Q: The target is a toxin from Sphingomonadales, possibly just one domain of it: MTVAVSFATAAERDLAEISTYTEAEWGASQAKAYLLAIADAIDRIAAFPGIGSPINDVRSGYRKFRVESHNLYYRHRGTGIEIVRILHQRADHSPKL

The starting antibody Fv is: VH: EVQLEQSGAELMKPGASVKISCKATGYTVGFTRFEWIKQRPGHSLEWIGEILPIFGKAYYNEKVKGKVTFTADASSNTAYMQLSSLTSEDSAVYYCARTNRTIDYWGQGTTLTVSS VL: DIELTQSPATLSVTPGDSVSLSCRASQSVGSYLHWYQQKSHESPRLLIKYASELESGIPSRFSGSGSGTDFTLSINSVETEDFGVYFCQQSFALPPTFGGGTKLDIK

Computed backbone of the complex, before any changes:
Amino acid sequence: MTVAVSFATAAERDLAEISTYTEAEWGASQAKAYLLAIADAIDRIAAFPGIGSPINDVRSGYRKFRVESHNLYYRHRGTGIEIVRILHQRADHSPKL
Amino acid sequence: EVQLEQSGAELMKPGASVKISCKATGYTVGFTRFEWIKQRPGHSLEWIGEILPIFGKAYYNEKVKGKVTFTADASSNTAYMQLSSLTSEDSAVYYCARTNRTIDYWGQGTTLTVSS
Amino acid sequence: DIELTQSPATLSVTPGDSVSLSCRASQSVGSYLHWYQQKSHESPRLLIKYASELESGIPSRFSGSGSGTDFTLSINSVETEDFGVYFCQQSFALPPTFGGGTKLDIK
């Protein structure tokens, strides 16, 4: 079976907010490029789930991976990957995880 | 049927450069990655790196930094690996392979021999 | 890099024997451990993915087990076409790495 990628409801909302913000600030072309960069990062995480940095001191079993100006927060679920949050690198992450 | 066809064997002199090709057929190239793997005689397999052709984005093993350049032509479903400043250490069989979360299809290999 | 250590280096058996090949990782790779077969003068062939999932088209006499650092490839009733070299590979961390291989020889 292929490694499954799933999104927590909060991560789906994060992605929608990123899409809306980047389109408003930079236009549709740049928003598309930004979202494709995020998609590429997610594919790399699914292929090599250890590439993110562990954040066990904040939440056990979670990792983060930087893409553009955001961090992808994820964990293993069985043989799959769950994207838990997609937060701006300057955001206060502790309460949101 | 997925197939990866690599260019033929190469006999090269030290200091030269060589470009190995890998043509994919039997699937849509877009979102799959091409892996490049080296196997020296009597040694295990060593990952050289990968390229995602749709974005032209390449990732390299740090051990080959400056030695290897990946390119791709998405319109012809072909990936390329160029090795520069060849030495006898570069003599090996080079495989291209497809990754769909695992390395599931391999090319036939390209034997490179570097001798003075 | 995550080092994968395979043992034994060579295993000599008679067709019909059952065998187990070991792969040990220098640190946990979870279930991100895959097994390949390479016959003489051929490219590698994926057998087992994610420690225990049999790749489509691979005979059911092959099976995999383990997680974390210790993994096993089992071949139930070895056939003559099974002789060759077997490699484990981890895809947990970059760079992905391969074990040194176990050669399965006819006795």
């Amino acid at each position: 079976m292929t490694v499954a990628v799933s999104f927590a409801t909060a991560a789906e909302r994060d992605l929608a907010e990123i899409s809306t913000y980047t389109e408003a600030e930079w236009g549709a072309s740049q928003a598309k490029a930004y979202l494709l960069a995020i998609a590429d990062a997610i594919d790399r995480i699914a292929a090599f789930p250890g590439i993110g940095s562990p954040i066990n001191d904040v939440r056990s079993g979670y990792r983060k991976f930087r893409v553009e100006s955001h961090n992808l927060y994820y964990r293993h679920r069985g043989t799959g990957i769950e994207i838990v949050r997609i937060l701006h690198q300057r955001a206060d992450h502790s309460p949101k995880l | 049927e997925v197939q990866l066809e690599q260019s033929g064997a190469e006999l090269m002199k030290p200091g030269a450069s060589v470009k190995i090709s890998c043509k994919a057929t039997g699937y849509t190239v877009g979102f799959t990655r091409f892996e490049w793997i080296k196997q020296r005689p009597g040694h295990s397999l060593e990952w050289i790196g990968e390229i995602l052709p749709i974005f032209g984005k390449a990732y390299y093993n740090e051990k080959v930094k400056g030695k290897v350049t990946f390119t791709a032509d998405a319109s012809s479903n072909t990936a390329y690996m160029q090795l520069s400043s060849l030495t006898s250490e570069d003599s090996a069989v080079y495989y291209c392979a497809r990754t769909n979360r695992t390395i599931d299809y391999w090319g036939q290999g390209t034997t490179l021999t570097v001798s003075s | 890099d995550i080092e994968l250590t395979q043992s034994p280096a060579t295993l000599s058996v008679t067709p019909g024997d059952s065998v187990s090949l070991s792969c040990r990782a220098s640190q946990s790779v979870g279930s991100y451990l895959h097994w390949y077969q390479q016959k003489s003068h051929e490219s590698p062939r994926l057998l087992i993915k994610y420690a225990s999932e049999l790749e489509s088209g691979i005979p059911s006499r092959f099976s995999g087990s383990g997680s974390g650092t210790d993994f096993t490839l089992s071949i139930n009733s070895v056939e003559t076409e099974d002789f060759g070299v077997y490699f484990c590979q981890q895809s947990f961390a970059l760079p992905p790495t391969f074990g040194g291989g176990t050669k399965l020889d006819i006795k």

With each chain numbered sequentially, where does the antibody sit?

A: The heavy chain faces a target helix carrying L36, D40, D43 and R44. The light chain covers the target's loop from F48 to I51, H76 on a strand, and T79 in another loop. Both chains reach the target's N-terminus, M1 to V3. All structures and binding outcomes here are computed, and none has been measured.

Q: What does light Y32H do?

A: It is predicted to diminish binding. In CDR-L1, Y32 packs against target P49 and H76 and hydrogen bonds to the T79 backbone. Histidine's shorter reach may not cover that span, though the variant has no reliable pose to show it. The starting design remains the parent sequence.

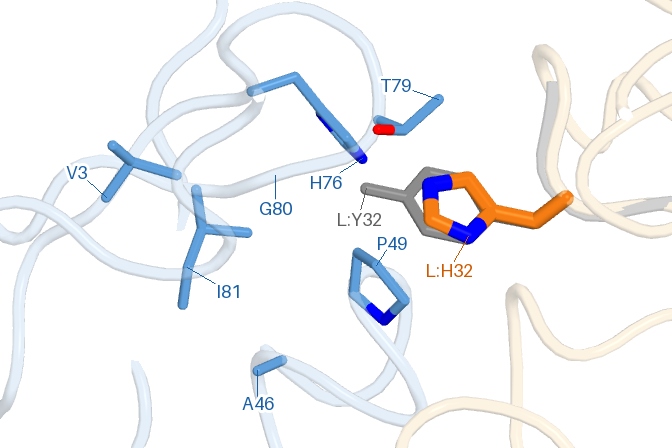
Light Y32H near target P49, H76 and T79, with the old side chain gray, the new one orange and target residues blue. Throughout, dashed lines are the polar contacts of just the one model drawn; a bond that most other predictions lack is treated as absent in the text.

Q: And light Y50Q?

A: Computed binding goes down. Y50, in CDR-L2, rests against target V3, and a flexible, polar glutamine probably offers valine a poorer surface than a ring does. The variant cannot be placed with confidence, and the tyrosine stays.

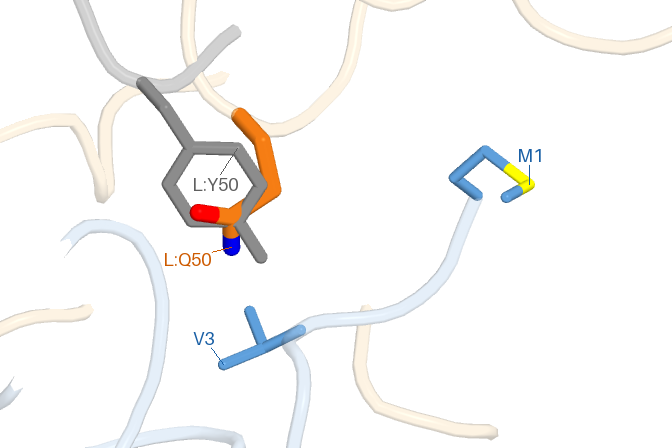
Light Y50Q beside target M1 and V3.

Q: How does light F92Y fare?

A: It comes out behind in the prediction and is dropped. In CDR-L3, F92 lies against target P49, G50 and H76, with a backbone-to-backbone hydrogen bond to G50. Tyrosine adds only a hydroxyl, which may be awkward to fit here, but the pose is too uncertain to tell.

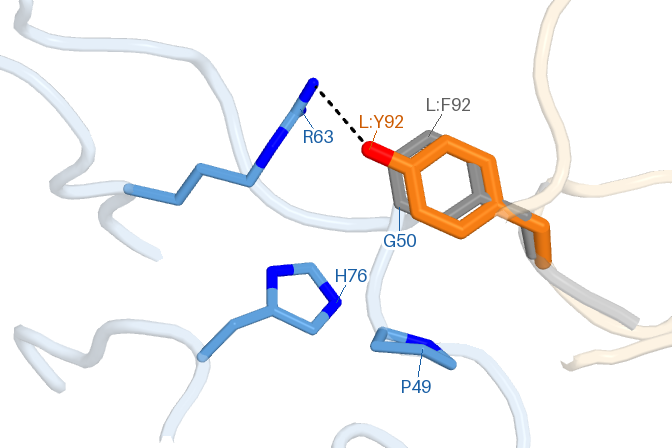
Light F92Y with target P49, G50, R63 and H76.

Q: What about heavy R101G?

A: This is a poorer predicted binder, so R101 stays. From CDR-H3, the arginine forms a salt bridge with target D43, hydrogen bonds to the V3 backbone and packs against T2 and A46. Glycine removes the side chain and adds loop flexibility, either of which could explain why no dependable pose emerges.

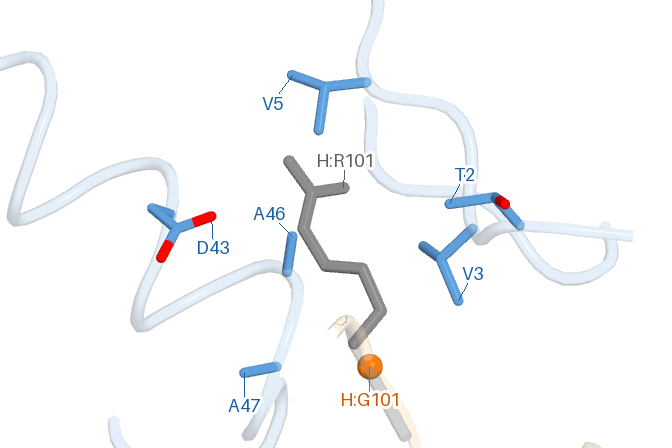
Heavy R101G, laid onto the earlier design's pose, near target T2, V3, D43 and A46.

Q: What happens with heavy Y59Q and light F92Q together?

A: The pair is predicted to weaken binding. Heavy Y59, in CDR-H2, hydrogen bonds to target D40 and leans on R44, while light F92 covers P49, G50 and H76. Both lose a flat ring, and the pose becomes uncertain. Neither mutation can be blamed individually, and neither is kept.

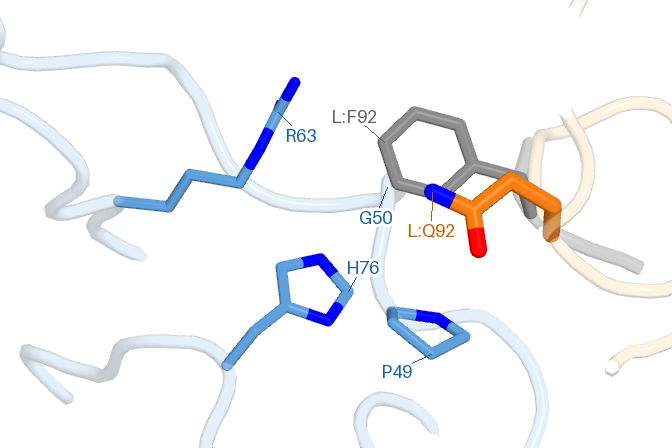
Light F92Q near target P49, G50, R63 and H76.

Q: And light Y50E?

A: Computed binding falls, and the parent sequence stands. The ring against target V3 gives way to a charged side chain, with no trustworthy pose. Since neutral glutamine also falls behind, losing the ring is a likelier cause than the charge alone.

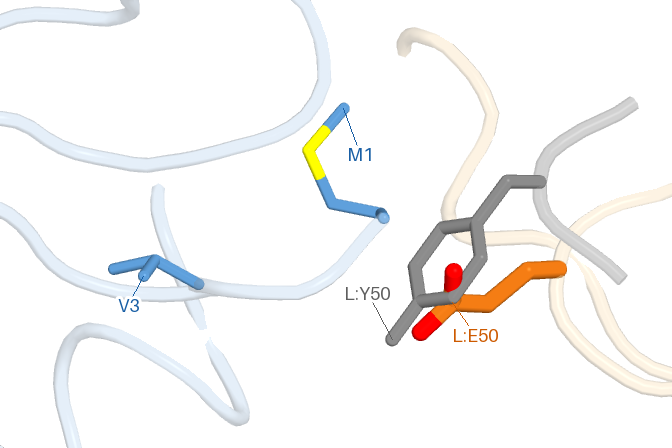
Light Y50E beside target M1 and V3.

Q: What does light K49N do?

A: It is predicted to diminish binding and is discarded. This framework lysine packs against target M1. Asparagine is shorter and uncharged, but without a reliable pose it is unclear which difference matters.

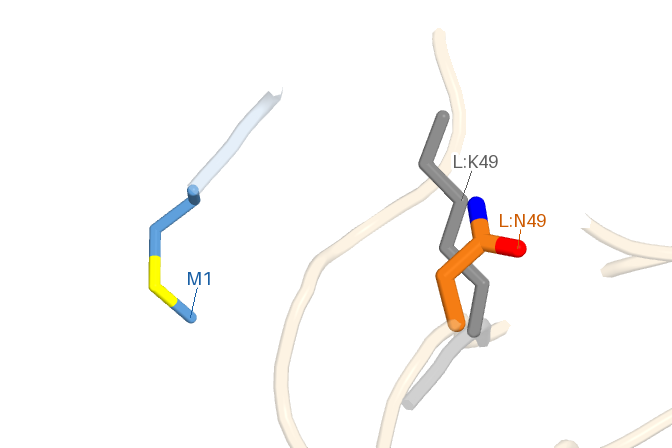
Light K49N next to target M1.

Q: And light K49R?

A: Predicted binding is about unchanged, so the lysine stays. Arginine makes no lasting contact with the target, which suggests that touching M1 from here is dispensable. Length or positive charge may be what asparagine lacks, though the contacts do not explain why.

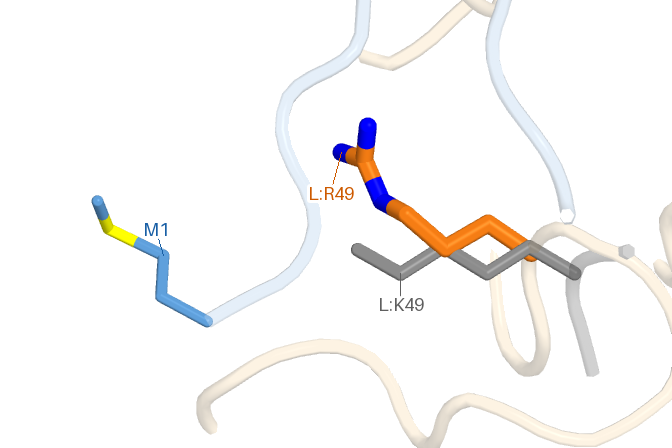
Light K49R next to target M1.

Q: How about light F92M?

A: The variant is a poorer predicted binder and is set aside. Methionine is hydrophobic, but may not reproduce the rigid face that phenylalanine presents to target P49, G50 and H76. Its own placement is uncertain.

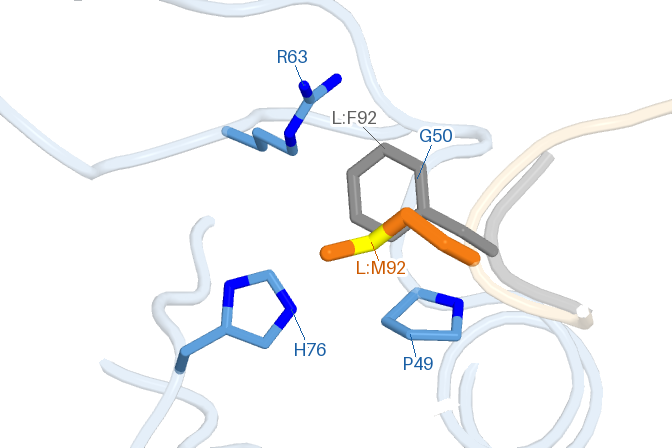
Light F92M with target P49, G50, R63 and H76.

Q: What comes of light S31E?

A: It is predicted to boost binding. The CDR-L1 serine has no steady contact with the target, whereas glutamate packs against T79. No salt bridge appears, so the benefit may come from its longer reach. This variant becomes the parent sequence.

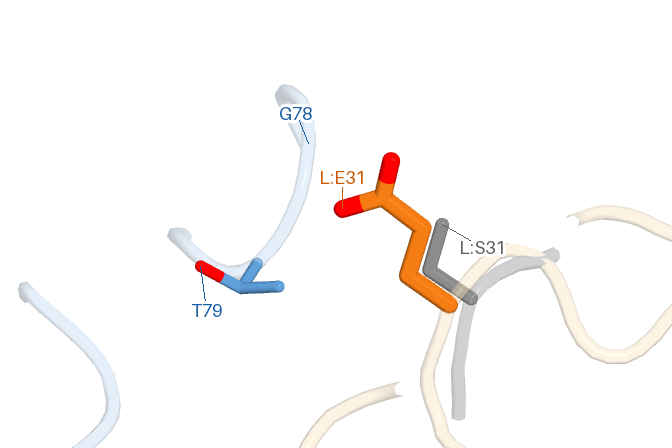
Light S31E near target G78 and T79.

Q: What about heavy L52K with light S91T?

A: This variant comes out far ahead in the prediction. In CDR-H2, heavy L52 merely packs against target D40. Lysine forms salt bridges with D40 and D43 and hydrogen bonds to the D40 backbone. Light 91, in CDR-L3, touches target F48 as either serine or threonine. Elsewhere, heavy F55 gains contact with A39, and heavy E50 loses its salt bridge to R44.

Placing a positive charge where leucine faced an acidic patch is a plausible explanation, but neither mutation is tested alone. Both enter the parent sequence.

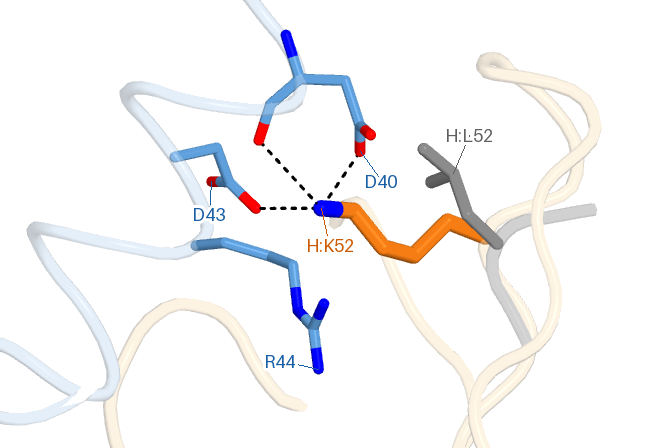
Heavy L52K with target D40, D43 and R44.

Q: And light F92L?

A: Computed binding goes down, so F92 is retained. Leucine keeps the packing on target P49 and G50 and the backbone hydrogen bond, but no longer packs against H76. Light Y32 gains a hydrogen bond to H76, and heavy E50 regains its bridge to R44, while heavy F55 loses A39. The phenyl ring seems to fit this parent sequence better, although these other shifts blur the cause.

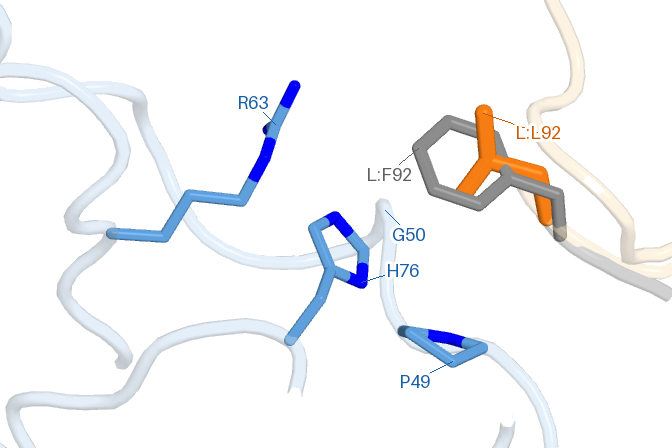
Light F92L with target P49, G50, R63 and H76.

Q: What does light Y32H do in this parent sequence?

A: The prediction is about level, and Y32 stays. Histidine still packs against target P49 but gives up tyrosine's packing and backbone hydrogen bond at T79. The same mutation is unfavorable in the starting design, so the mutations adopted since may make the interface less reliant on this residue.

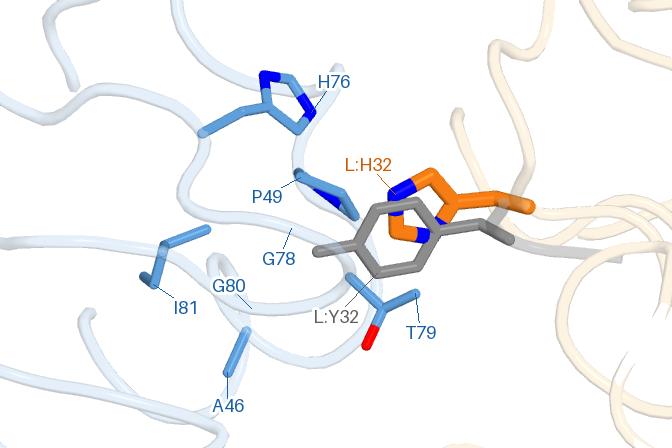
Light Y32H near target P49, H76 and T79.

Q: How does light L94P fare?

A: It is predicted to strengthen binding and joins the parent sequence. Like leucine, proline at this CDR-L3 position packs against target F48 and I51. Light Y32 gains a hydrogen bond to H76, while light T91 loses its packing on F48, light F92 loses P49, and heavy K52 loses its hydrogen bond to the D40 backbone. These contacts do not explain the gain; proline may help by stiffening the loop.

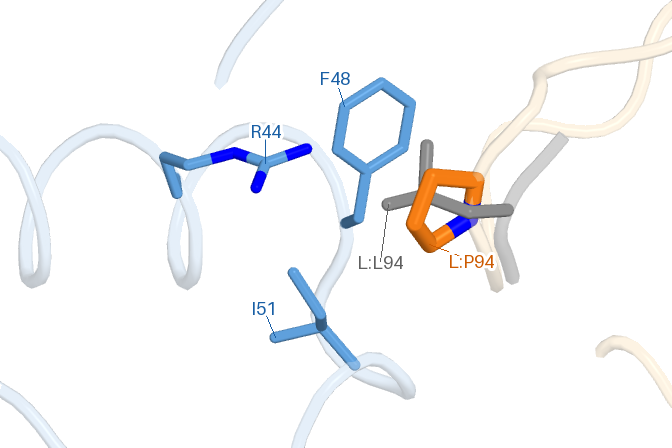
Light L94P with target R44, F48 and I51.

Q: And light T91V?

A: Computed binding hardly moves, so threonine remains. Valine swaps a hydroxyl for a methyl group, and both residues only graze target A47, F48 and P49. With so little contact, polarity here seems to matter little.

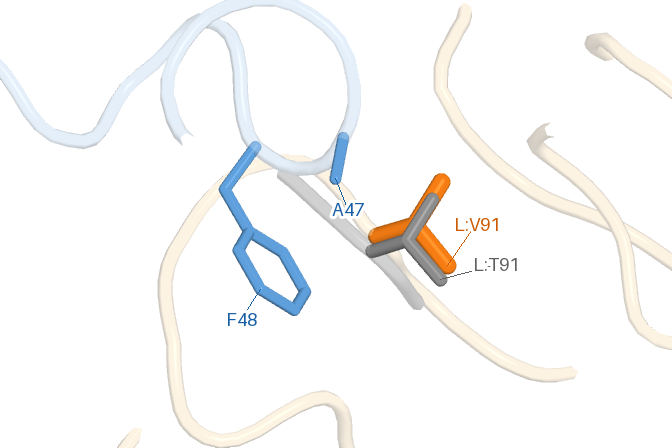
Light T91V near target A47 and F48.

Q: What about light F92D?

A: It comes out roughly even in the prediction and is not adopted. By now F92 packs only against target G50. Aspartate loses that packing but keeps the backbone hydrogen bond, which needs no particular side chain. The ring may matter less once it has left P49 and H76, although aspartate is untested in the earlier parent sequences.

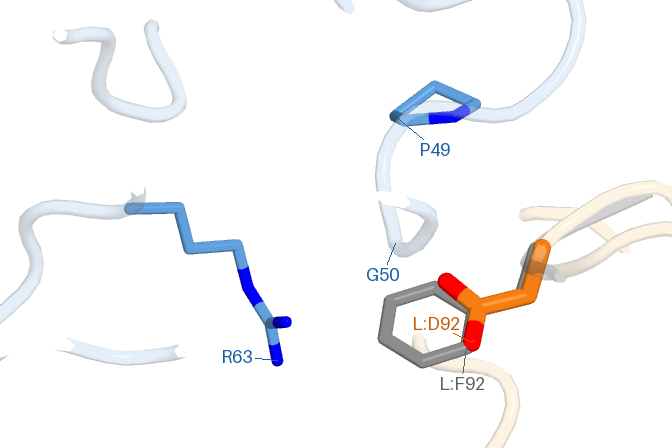
Light F92D near target P49, G50 and R63.

Q: And heavy F55Y?

A: Predicted binding is much the same, and F55 stays. In CDR-H2, phenylalanine lies along the target helix against L36, A39 and D40. Tyrosine keeps A39 and D40 and trades L36 for D43, so either ring appears to suit this surface.

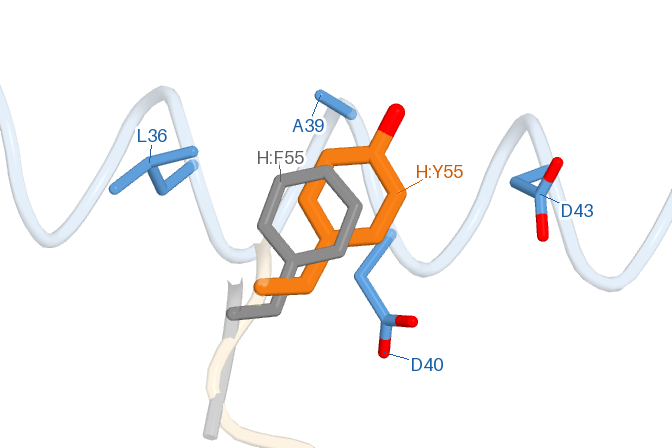
Heavy F55Y with target L36, A39, D40 and D43.

Q: Which design is best overall?

A: The one carrying heavy L52K and light S31E, S91T and L94P, a far better predicted binder than the start, with a confidently modelled interface: VH: EVQLEQSGAELMKPGASVKISCKATGYTVGFTRFEWIKQRPGHSLEWIGEIKPIFGKAYYNEKVKGKVTFTADASSNTAYMQLSSLTSEDSAVYYCARTNRTIDYWGQGTTLTVSS VL: DIELTQSPATLSVTPGDSVSLSCRASQSVGEYLHWYQQKSHESPRLLIKYASELESGIPSRFSGSGSGTDFTLSINSVETEDFGVYFCQQTFAPPPTFGGGTKLDIK

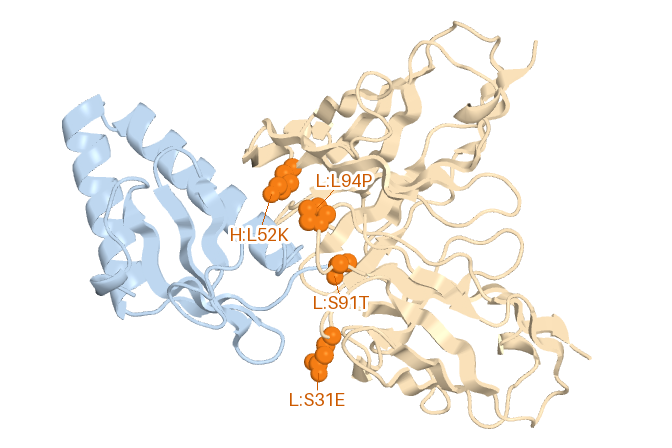
The final complex, with the target pale blue, the antibody pale orange and the side chains that differ from the start as orange spheres.

Q: What does this target want from a binder?

A: The predictions favor positive charge facing target D40 and D43, supplied by heavy K52 and R33, with aromatic rings at heavy 55 and 59 along the same helix. Target F48 and I51 suit nonpolar partners, here light P94 and P96, and target G50 offers a backbone hydrogen bond to light 92. Light Y50 covers target M1 and V3, while light Y32 spans P49, H76 and T79. Light E31 and heavy R101 are preferred to serine and glycine where tested, though neither is among the final model's main contacts.

The predictions argue against glutamine or glutamate at light 50, asparagine at light 49, and replacing light F92 while its ring packs on target P49 and H76. Light 32 and 92 appear more tolerant in later parent sequences, so a mutation is best judged in the design that will carry it.